Researcher: The binder covers a helical surface on a YlbF family regulator, where hydrophobic side chains lie among charged and polar ones.

The target sequence is MDIIKMAREMGKEIQKSEIYANLNAAKKNNDEDEQLQDLIGQFNLKRIAINNQINDNQKHDEDEMRKLDSELKEIYNKILTNENMAAYNDAKNAMDDLMNQVSTILMHSVNGADPETCPSKQESGCSGSCSSCSGCH

The starting 72-residue minibinder is SSSLQFLYILPYIFKKSDDEDDAEFAAVLEVLLPLYEKGIDSKVFEEIFKSKLTDDQFKNVKRIIAYIISSD

Modelled complex:
Amino acid sequence: MDIIKMAREMGKEIQKSEIYANLNAAKKNNDEDEQLQDLIGQFNLKRIAINNQINDNQKHDEDEMRKLDSELKEIYNKILTNENMAAYNDAKNAMDDLMNQVSTILMHSVNGADPETCPSKQESGCSGSCSSCSGCH
Amino acid sequence: SSSLQFLYILPYIFKKSDDEDDAEFAAVLEVLLPLYEKGIDSKVFEEIFKSKLTDDQFKNVKRIIAYIISSD
């Protein structure tokens, strides 16, 4: 089986995984949460409005800008604490972790390490074994 | 669990905007956030963003990153 075909088979296995199902379910729950979508709309509109004020090249009142910044942060915190968004964030982190593990194995393999024994997670440094570590250059 | 876990929702949020610059920023952020999670300094993270974004995109993201990083 060539390398490209193996990558396509890995893609199929990812789509069968619980991690993939959880991410898609969480994304759907976000899309169907009307309160969350309203908060996101408010956030995007206010962010764009604030950016337009900055681009006017006018000196802005520091108290007014601090007030606008605080309002934007308050909306963001409401988005973060939304139950559906919290589940989406967890599902996204899980998928990113899986993809990082795959990428780490491939990176070590390209560098000459044994794919069966090389780390699947980033190490916190090459502690005294960088020159003797087959995956560390 | 780092404070940067909360930045992972930004690509989703920006994709809900009708602005093409926000969509491009969302794509860039999805690539860069995992690298930042690996312990890249916030100043280095900012320089990588600056090298990958237009001036307008960078102005947009700088405010949000500052709120999230400095308020933790």

How do they meet?

Modeller: Mainly through binder helices 1 and 4. All structures and binding effects here are computed, not measured. Mutated residues are always the binder's, and the partners they touch are the target's.

Researcher: The first round pairs Gln5Arg with Lys16Phe in helix 1. Gln5 grazes Asn89 and Asn93, while Lys16 lies against Ile40 and forms a salt bridge with Asp31. What happens?

Modeller: Predicted binding is reduced, so the starting design remains the baseline. No reliable pose emerges. Losing the salt bridge may matter, but this round cannot separate the mutations.

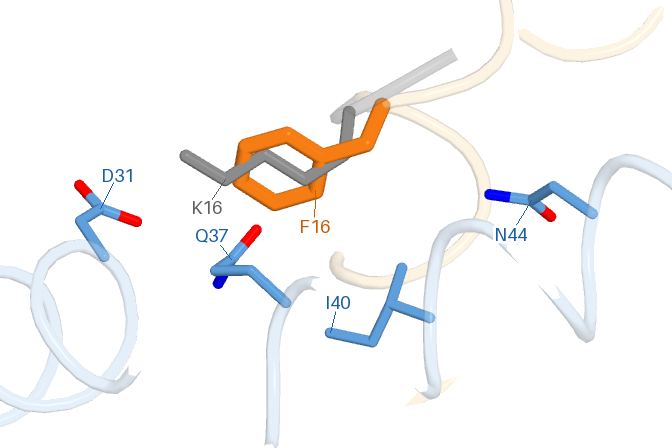
Lys16Phe near Asp31, Gln37 and Ile40, with the old side chain gray, the new one orange and target residues blue. Dashes in these pictures mark polar contacts in a single prediction; a bond that most other predictions lack is treated as absent in the text.

Researcher: What about Arg63Tyr with Ser71Ala in helix 4? Arg63 touches Ile54 and pairs with Asp69; Ser71 only brushes Lys73.

Modeller: Predicted affinity is much higher, and this becomes the baseline. Tyr63 hydrogen-bonds to Asp69 and covers both Ile50 and Ile54, while Ala71 makes no lasting contact. The ring plausibly suits that hydrophobic patch, though the gain belongs to the pair.

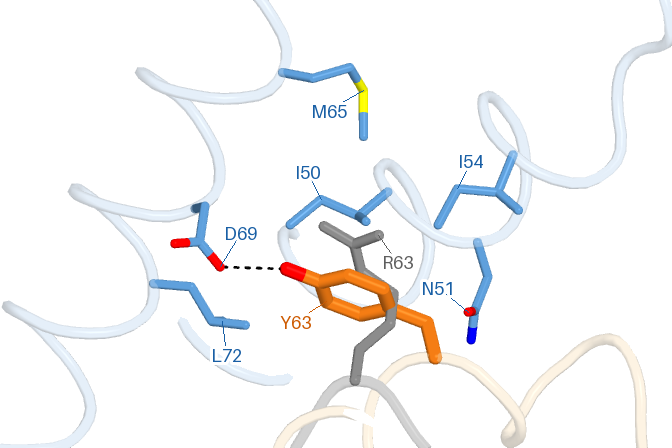
Arg63Tyr beside target Ile50, Ile54, Asp69 and Leu72.

Researcher: And Glu37Met, at a helix 2 position without a stable target contact?

Modeller: Predicted binding is improved, so Met37 is carried forward. It has no regular partner either. Binder Glu30 regains a salt bridge to Lys92 lost in the previous round, but the contacts offer no direct explanation.

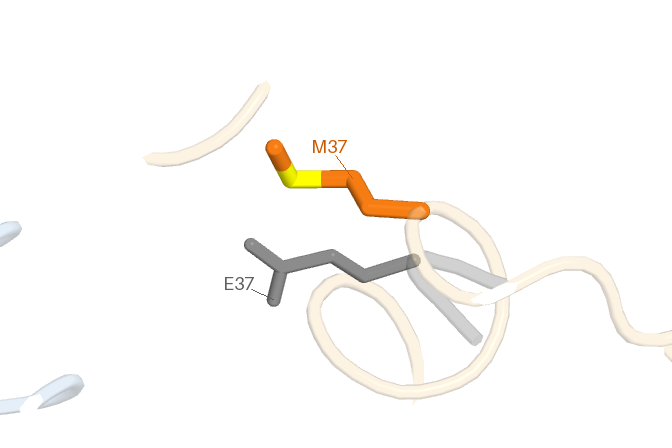
Glu37Met, with no target residue close enough to draw.

Researcher: Tyr67 in helix 4 now rests against Lys73. What does Tyr67Leu do?

Modeller: That variant is predicted to bind more weakly. Leucine touches Asp69 and Lys73, but binder Phe6 loses Tyr76 and binder Ile9 loses Asn89. The aromatic ring may help seat the binder as a whole.

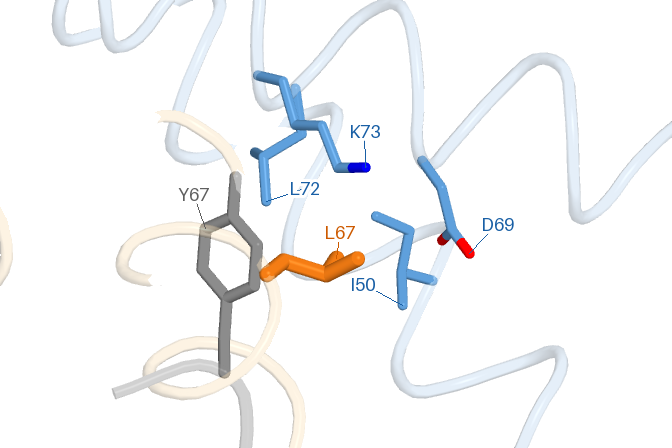
Tyr67Leu beside target Asp69, Leu72 and Lys73.

Researcher: Asn60, also in helix 4, has a backbone hydrogen bond with Asn51. How does Asn60Gln fare?

Modeller: Predicted binding is sharply reduced. Glutamine still touches Asn51, but its hydrogen bond goes to Arg47. One extra methylene may be too much for the original geometry.

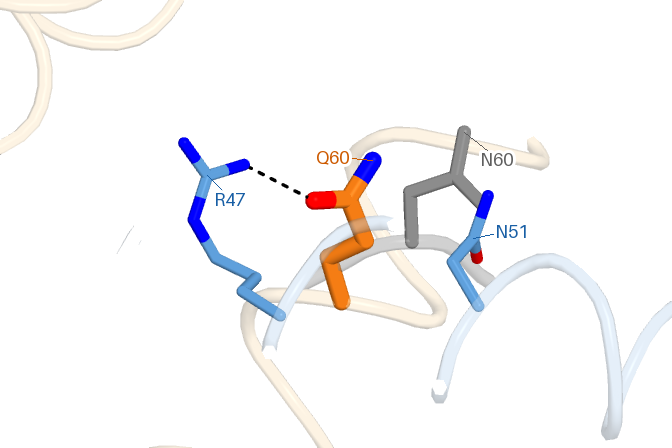
Asn60Gln near target Arg47 and Asn51, with the old binder overlaid on the new pose.

Researcher: Suppose Tyr63Arg comes with Tyr67Ile. In the baseline, Tyr63 contacts Ile50, Ile54, Leu72 and Asp69, and Tyr67 meets Lys73.

Modeller: Together they are predicted to be damaging. Arg63 keeps Ile54 and forms a salt bridge with Asp69, while Ile67 touches Asp69, Leu72 and Lys73. These contacts apparently cannot replace those of the two rings.

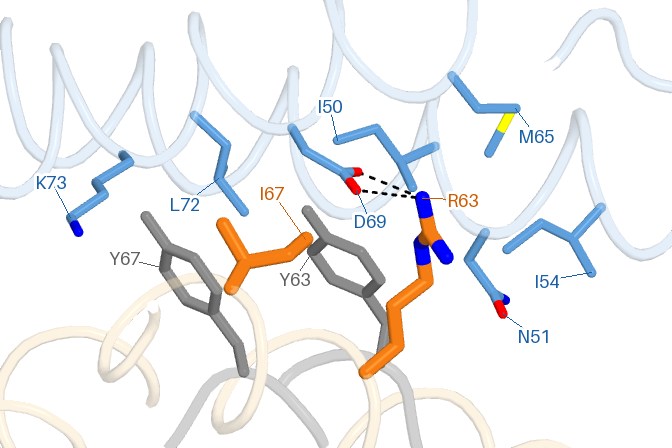
Tyr63Arg and Tyr67Ile among target Ile50, Ile54, Asp69, Leu72 and Lys73.

Researcher: Tyr12 in helix 1 sits against Asn30, Ile40, Met85 and Tyr88, and hydrogen-bonds to Asp31 and Gln37. What comes of Tyr12Ile?

Modeller: Predicted binding is essentially unchanged, and the baseline keeps tyrosine. Isoleucine gives up the hydrogen bonds and lies against Met85, Tyr88, Asn89 and Lys92, while binder Ile9 gains Ile79. The new packing may offset the loss.

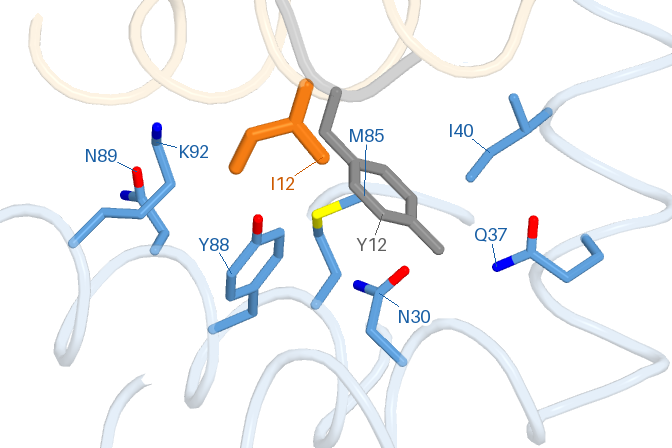
Tyr12Ile among target Gln37, Ile40, Met85 and Tyr88.

Researcher: How about Gln5Phe with Tyr67Met? Gln5 currently touches Leu80, and Tyr67 touches Lys73.

Modeller: Predicted affinity is far lower. The pose shifts, with both new side chains reaching Phe43 and Tyr76, and binder Phe6 losing Tyr76. They may draw the binder into a poorer arrangement, though neither can be blamed alone.

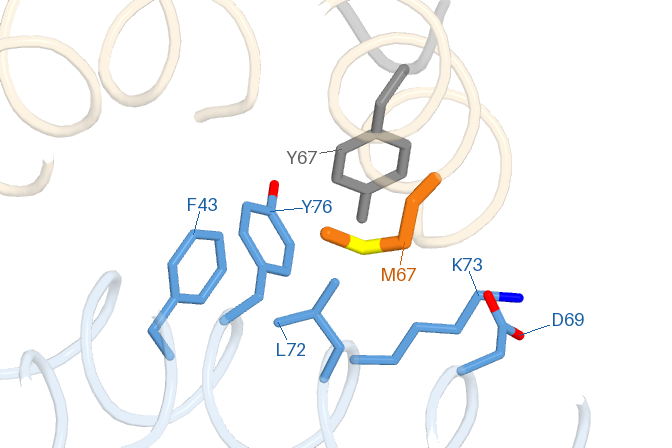
Tyr67Met near target Phe43, Leu72, Lys73 and Tyr76, with the old binder overlaid on the new pose.

Researcher: Tyr63Ser changes the residue that spans Ile50, Ile54 and Leu72 and bonds to Asp69. What is the effect?

Modeller: Predicted binding is reduced. Serine holds no consistent contact, and binder Tyr67 loses Lys73. A hydroxyl seems insufficient without the ring's reach and surface.

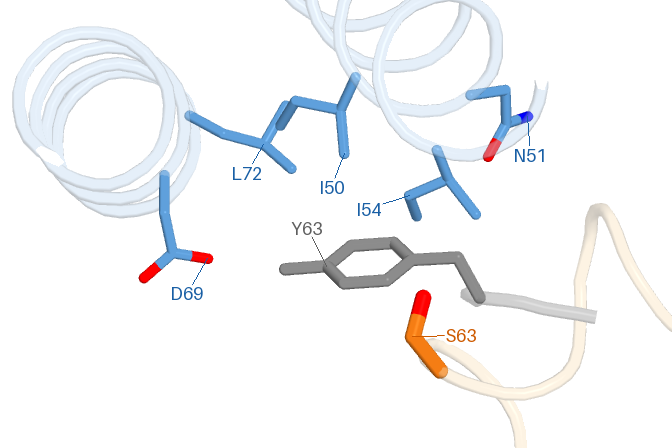
Tyr63Ser beside target Ile50, Ile54, Asp69 and Leu72.

Researcher: Next, Glu30Tyr with Lys59Pro. Glu30 in helix 2 forms a salt bridge with Lys92, and Lys59 in helix 4 touches Asn55.

Modeller: The combination is predicted to be very damaging. Tyr30 only skims Lys92, Pro59 hardly reaches Asn51, and binder Tyr63 loses Ile50 and Leu72. Proline could disturb helix 4, but its effect is entangled with the lost charge pair.

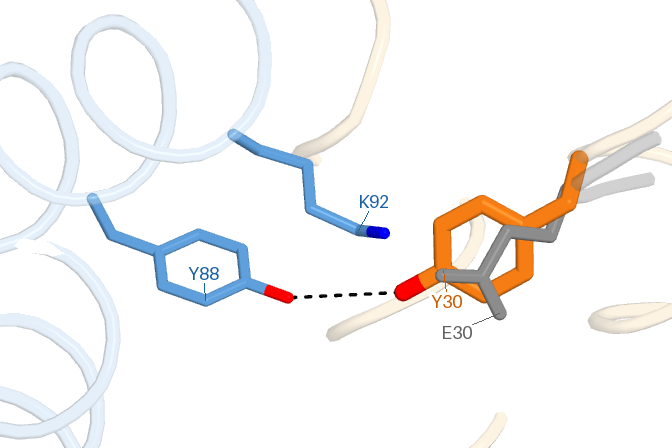
Glu30Tyr beside target Tyr88 and Lys92.

Researcher: And Ile13Gln with Lys16Ser, in helix 1? Ile13 contacts Ile40, Phe43 and Ile79, with a backbone hydrogen bond to Asn44. Lys16 pairs with Asp31 and lies along Gln37 and Ile40.

Modeller: This design is predicted to bind much more weakly. Its pose is too uncertain to assign contacts. Removing a hydrophobic anchor and a salt bridge together probably undermines helix 1's hold.

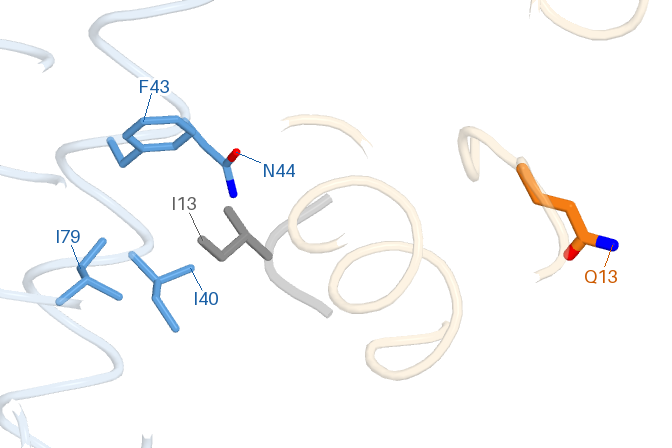
Ile13Gln overlaid on the earlier pose, near target Ile40, Phe43, Asn44 and Ile79.

Researcher: What does Tyr63Lys give, where tyrosine meets Asp69 and the Ile50, Ile54 and Leu72 patch?

Modeller: Much lower predicted affinity. Lysine forms a salt bridge with Asp69 but leaves all three hydrophobic residues, suggesting that covering them matters more than matching the charge.

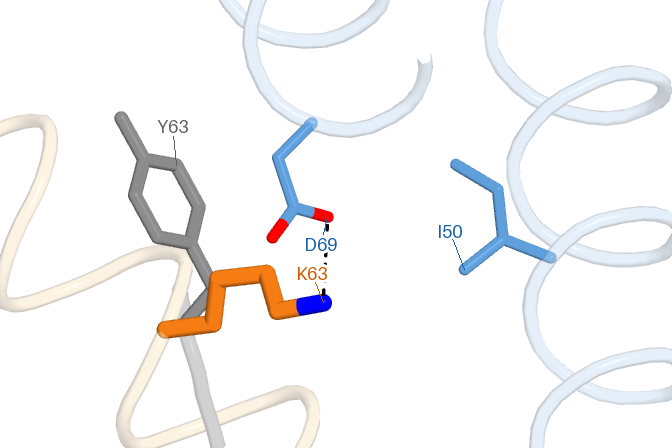
Tyr63Lys near target Ile50 and Asp69, with the old binder overlaid on the new pose.

Researcher: What about Lys16Phe alone, replacing the lysine that contacts Asp31, Gln37 and Ile40?

Modeller: Predicted binding is greatly reduced. Phenylalanine retains Gln37 and Ile40 but cannot pair with Asp31. With the mutation isolated, the salt bridge looks like the important loss.

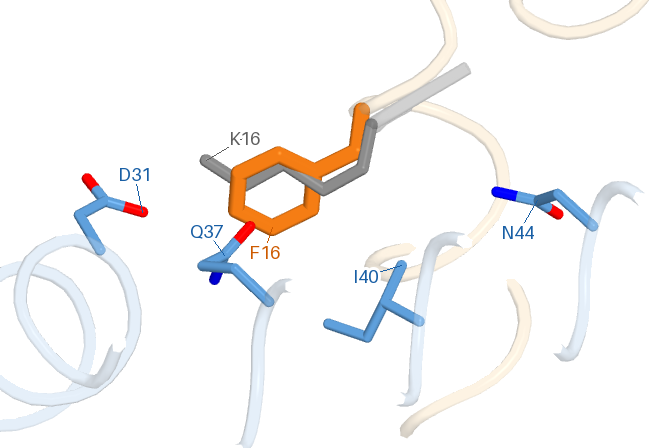
Lys16Phe beside target Asp31, Gln37, Ile40 and Asn44.

Researcher: Asp41 lies in a binder loop with no persistent target contact. How does Asp41Ser do?

Modeller: It is predicted to be tolerated, with about the same binding, and is not kept. Serine also stays off the target, which probably explains the indifference.

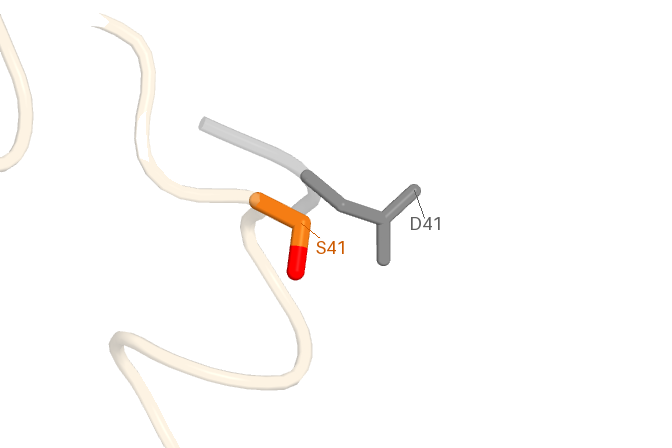
Asp41Ser, with no target residue near enough to show.

Researcher: Phe14 in helix 1 leans on Arg47. What follows from Phe14Val?

Modeller: Predicted affinity is far lower. Valine still touches Arg47, but the binder shifts, and its Ile9 loses Leu80 while its Asn60 loses the bond with Asn51. A broad ring against arginine may steady the pose better than a small branched side chain.

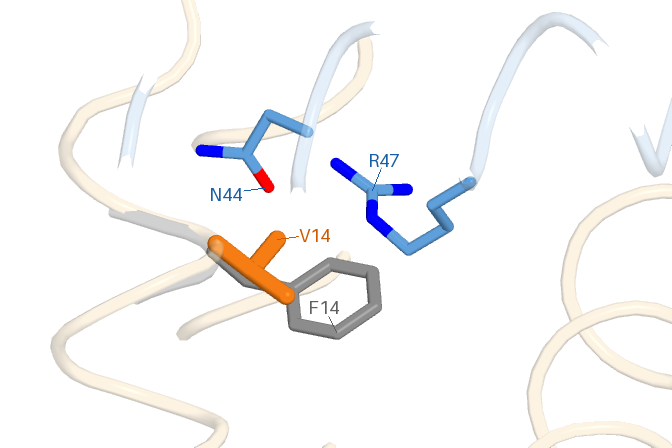
Phe14Val beside target Asn44 and Arg47.

Researcher: And Asn60Tyr, at the residue with that backbone hydrogen bond to Asn51?

Modeller: It is predicted to be strongly damaging. Tyrosine touches Arg47 and Asn51 and hydrogen-bonds to Arg47, while binder Tyr63 loses Leu72. As with glutamine, a larger residue trades away the original bond, so this site seems to prefer something compact.

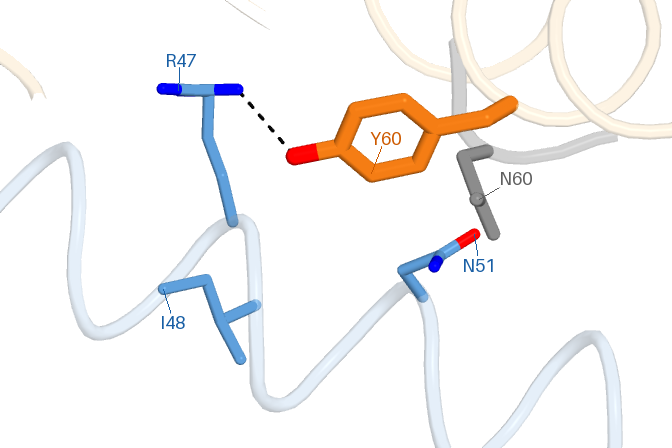
Asn60Tyr near target Arg47, Ile48 and Asn51, with the old binder overlaid on the new pose.

Researcher: Val31 in helix 2 makes no sustained target contact. What about Val31Ile?

Modeller: The variant is predicted to bind more tightly and becomes the baseline. Ile31 also lacks a target partner, but binder Gln5 gains Tyr76, and binder Tyr8 gains Asn89 and a hydrogen bond to Asn93. Binder Glu30 loses Lys92, and binder Tyr12 its bond to the Asp31 backbone. Altered internal packing might adjust helix 1.

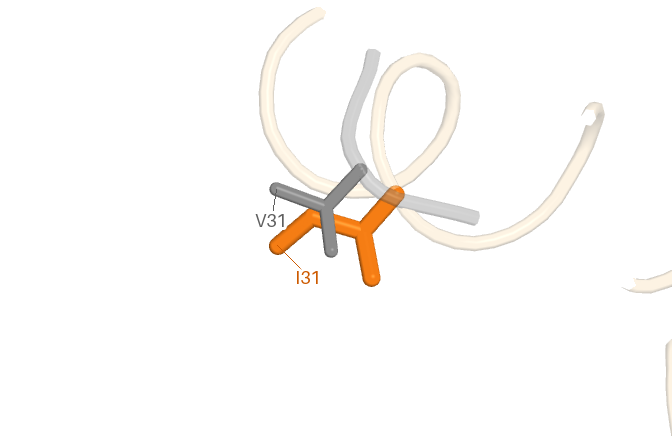
Val31Ile, with no target residue close enough to appear.

Researcher: Which design is best overall?

Modeller: The one carrying Val31Ile, Glu37Met, Arg63Tyr and Ser71Ala. Its predicted binding is greatly improved over the start, with a confidently modelled interface.

Its sequence is SSSLQFLYILPYIFKKSDDEDDAEFAAVLEILLPLYMKGIDSKVFEEIFKSKLTDDQFKNVKYIIAYIISAD

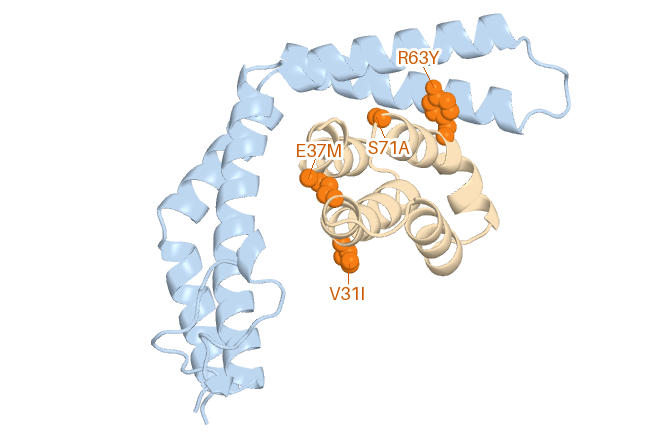
The final complex, with the target pale blue, the binder pale orange and side chains that differ from the start as orange spheres.

Researcher: So what does this target want from a binder?

Modeller: The predictions favor a hydrophobic helix 1 face, with binder Phe6, Ile9, Leu10 and Ile13 covering the area around target Phe43, Tyr76 and Leu80. Alongside it, they favor a ring at binder position 14 against Arg47 and a positive charge at 16 for Asp31. Position 12 accepts tyrosine or isoleucine.

On helix 4, they favor compact Asn60 by target Asn51, Tyr67 against target Lys73, and Tyr63 covering target Ile50, Ile54 and Leu72 while bonding to Asp69. Off the interface, binder Ile31 and Met37 are predicted to help. The predictions argue against enlarging position 60, shrinking 14, removing the charge at 16, or exchanging the ring at 63 for a small or positively charged side chain.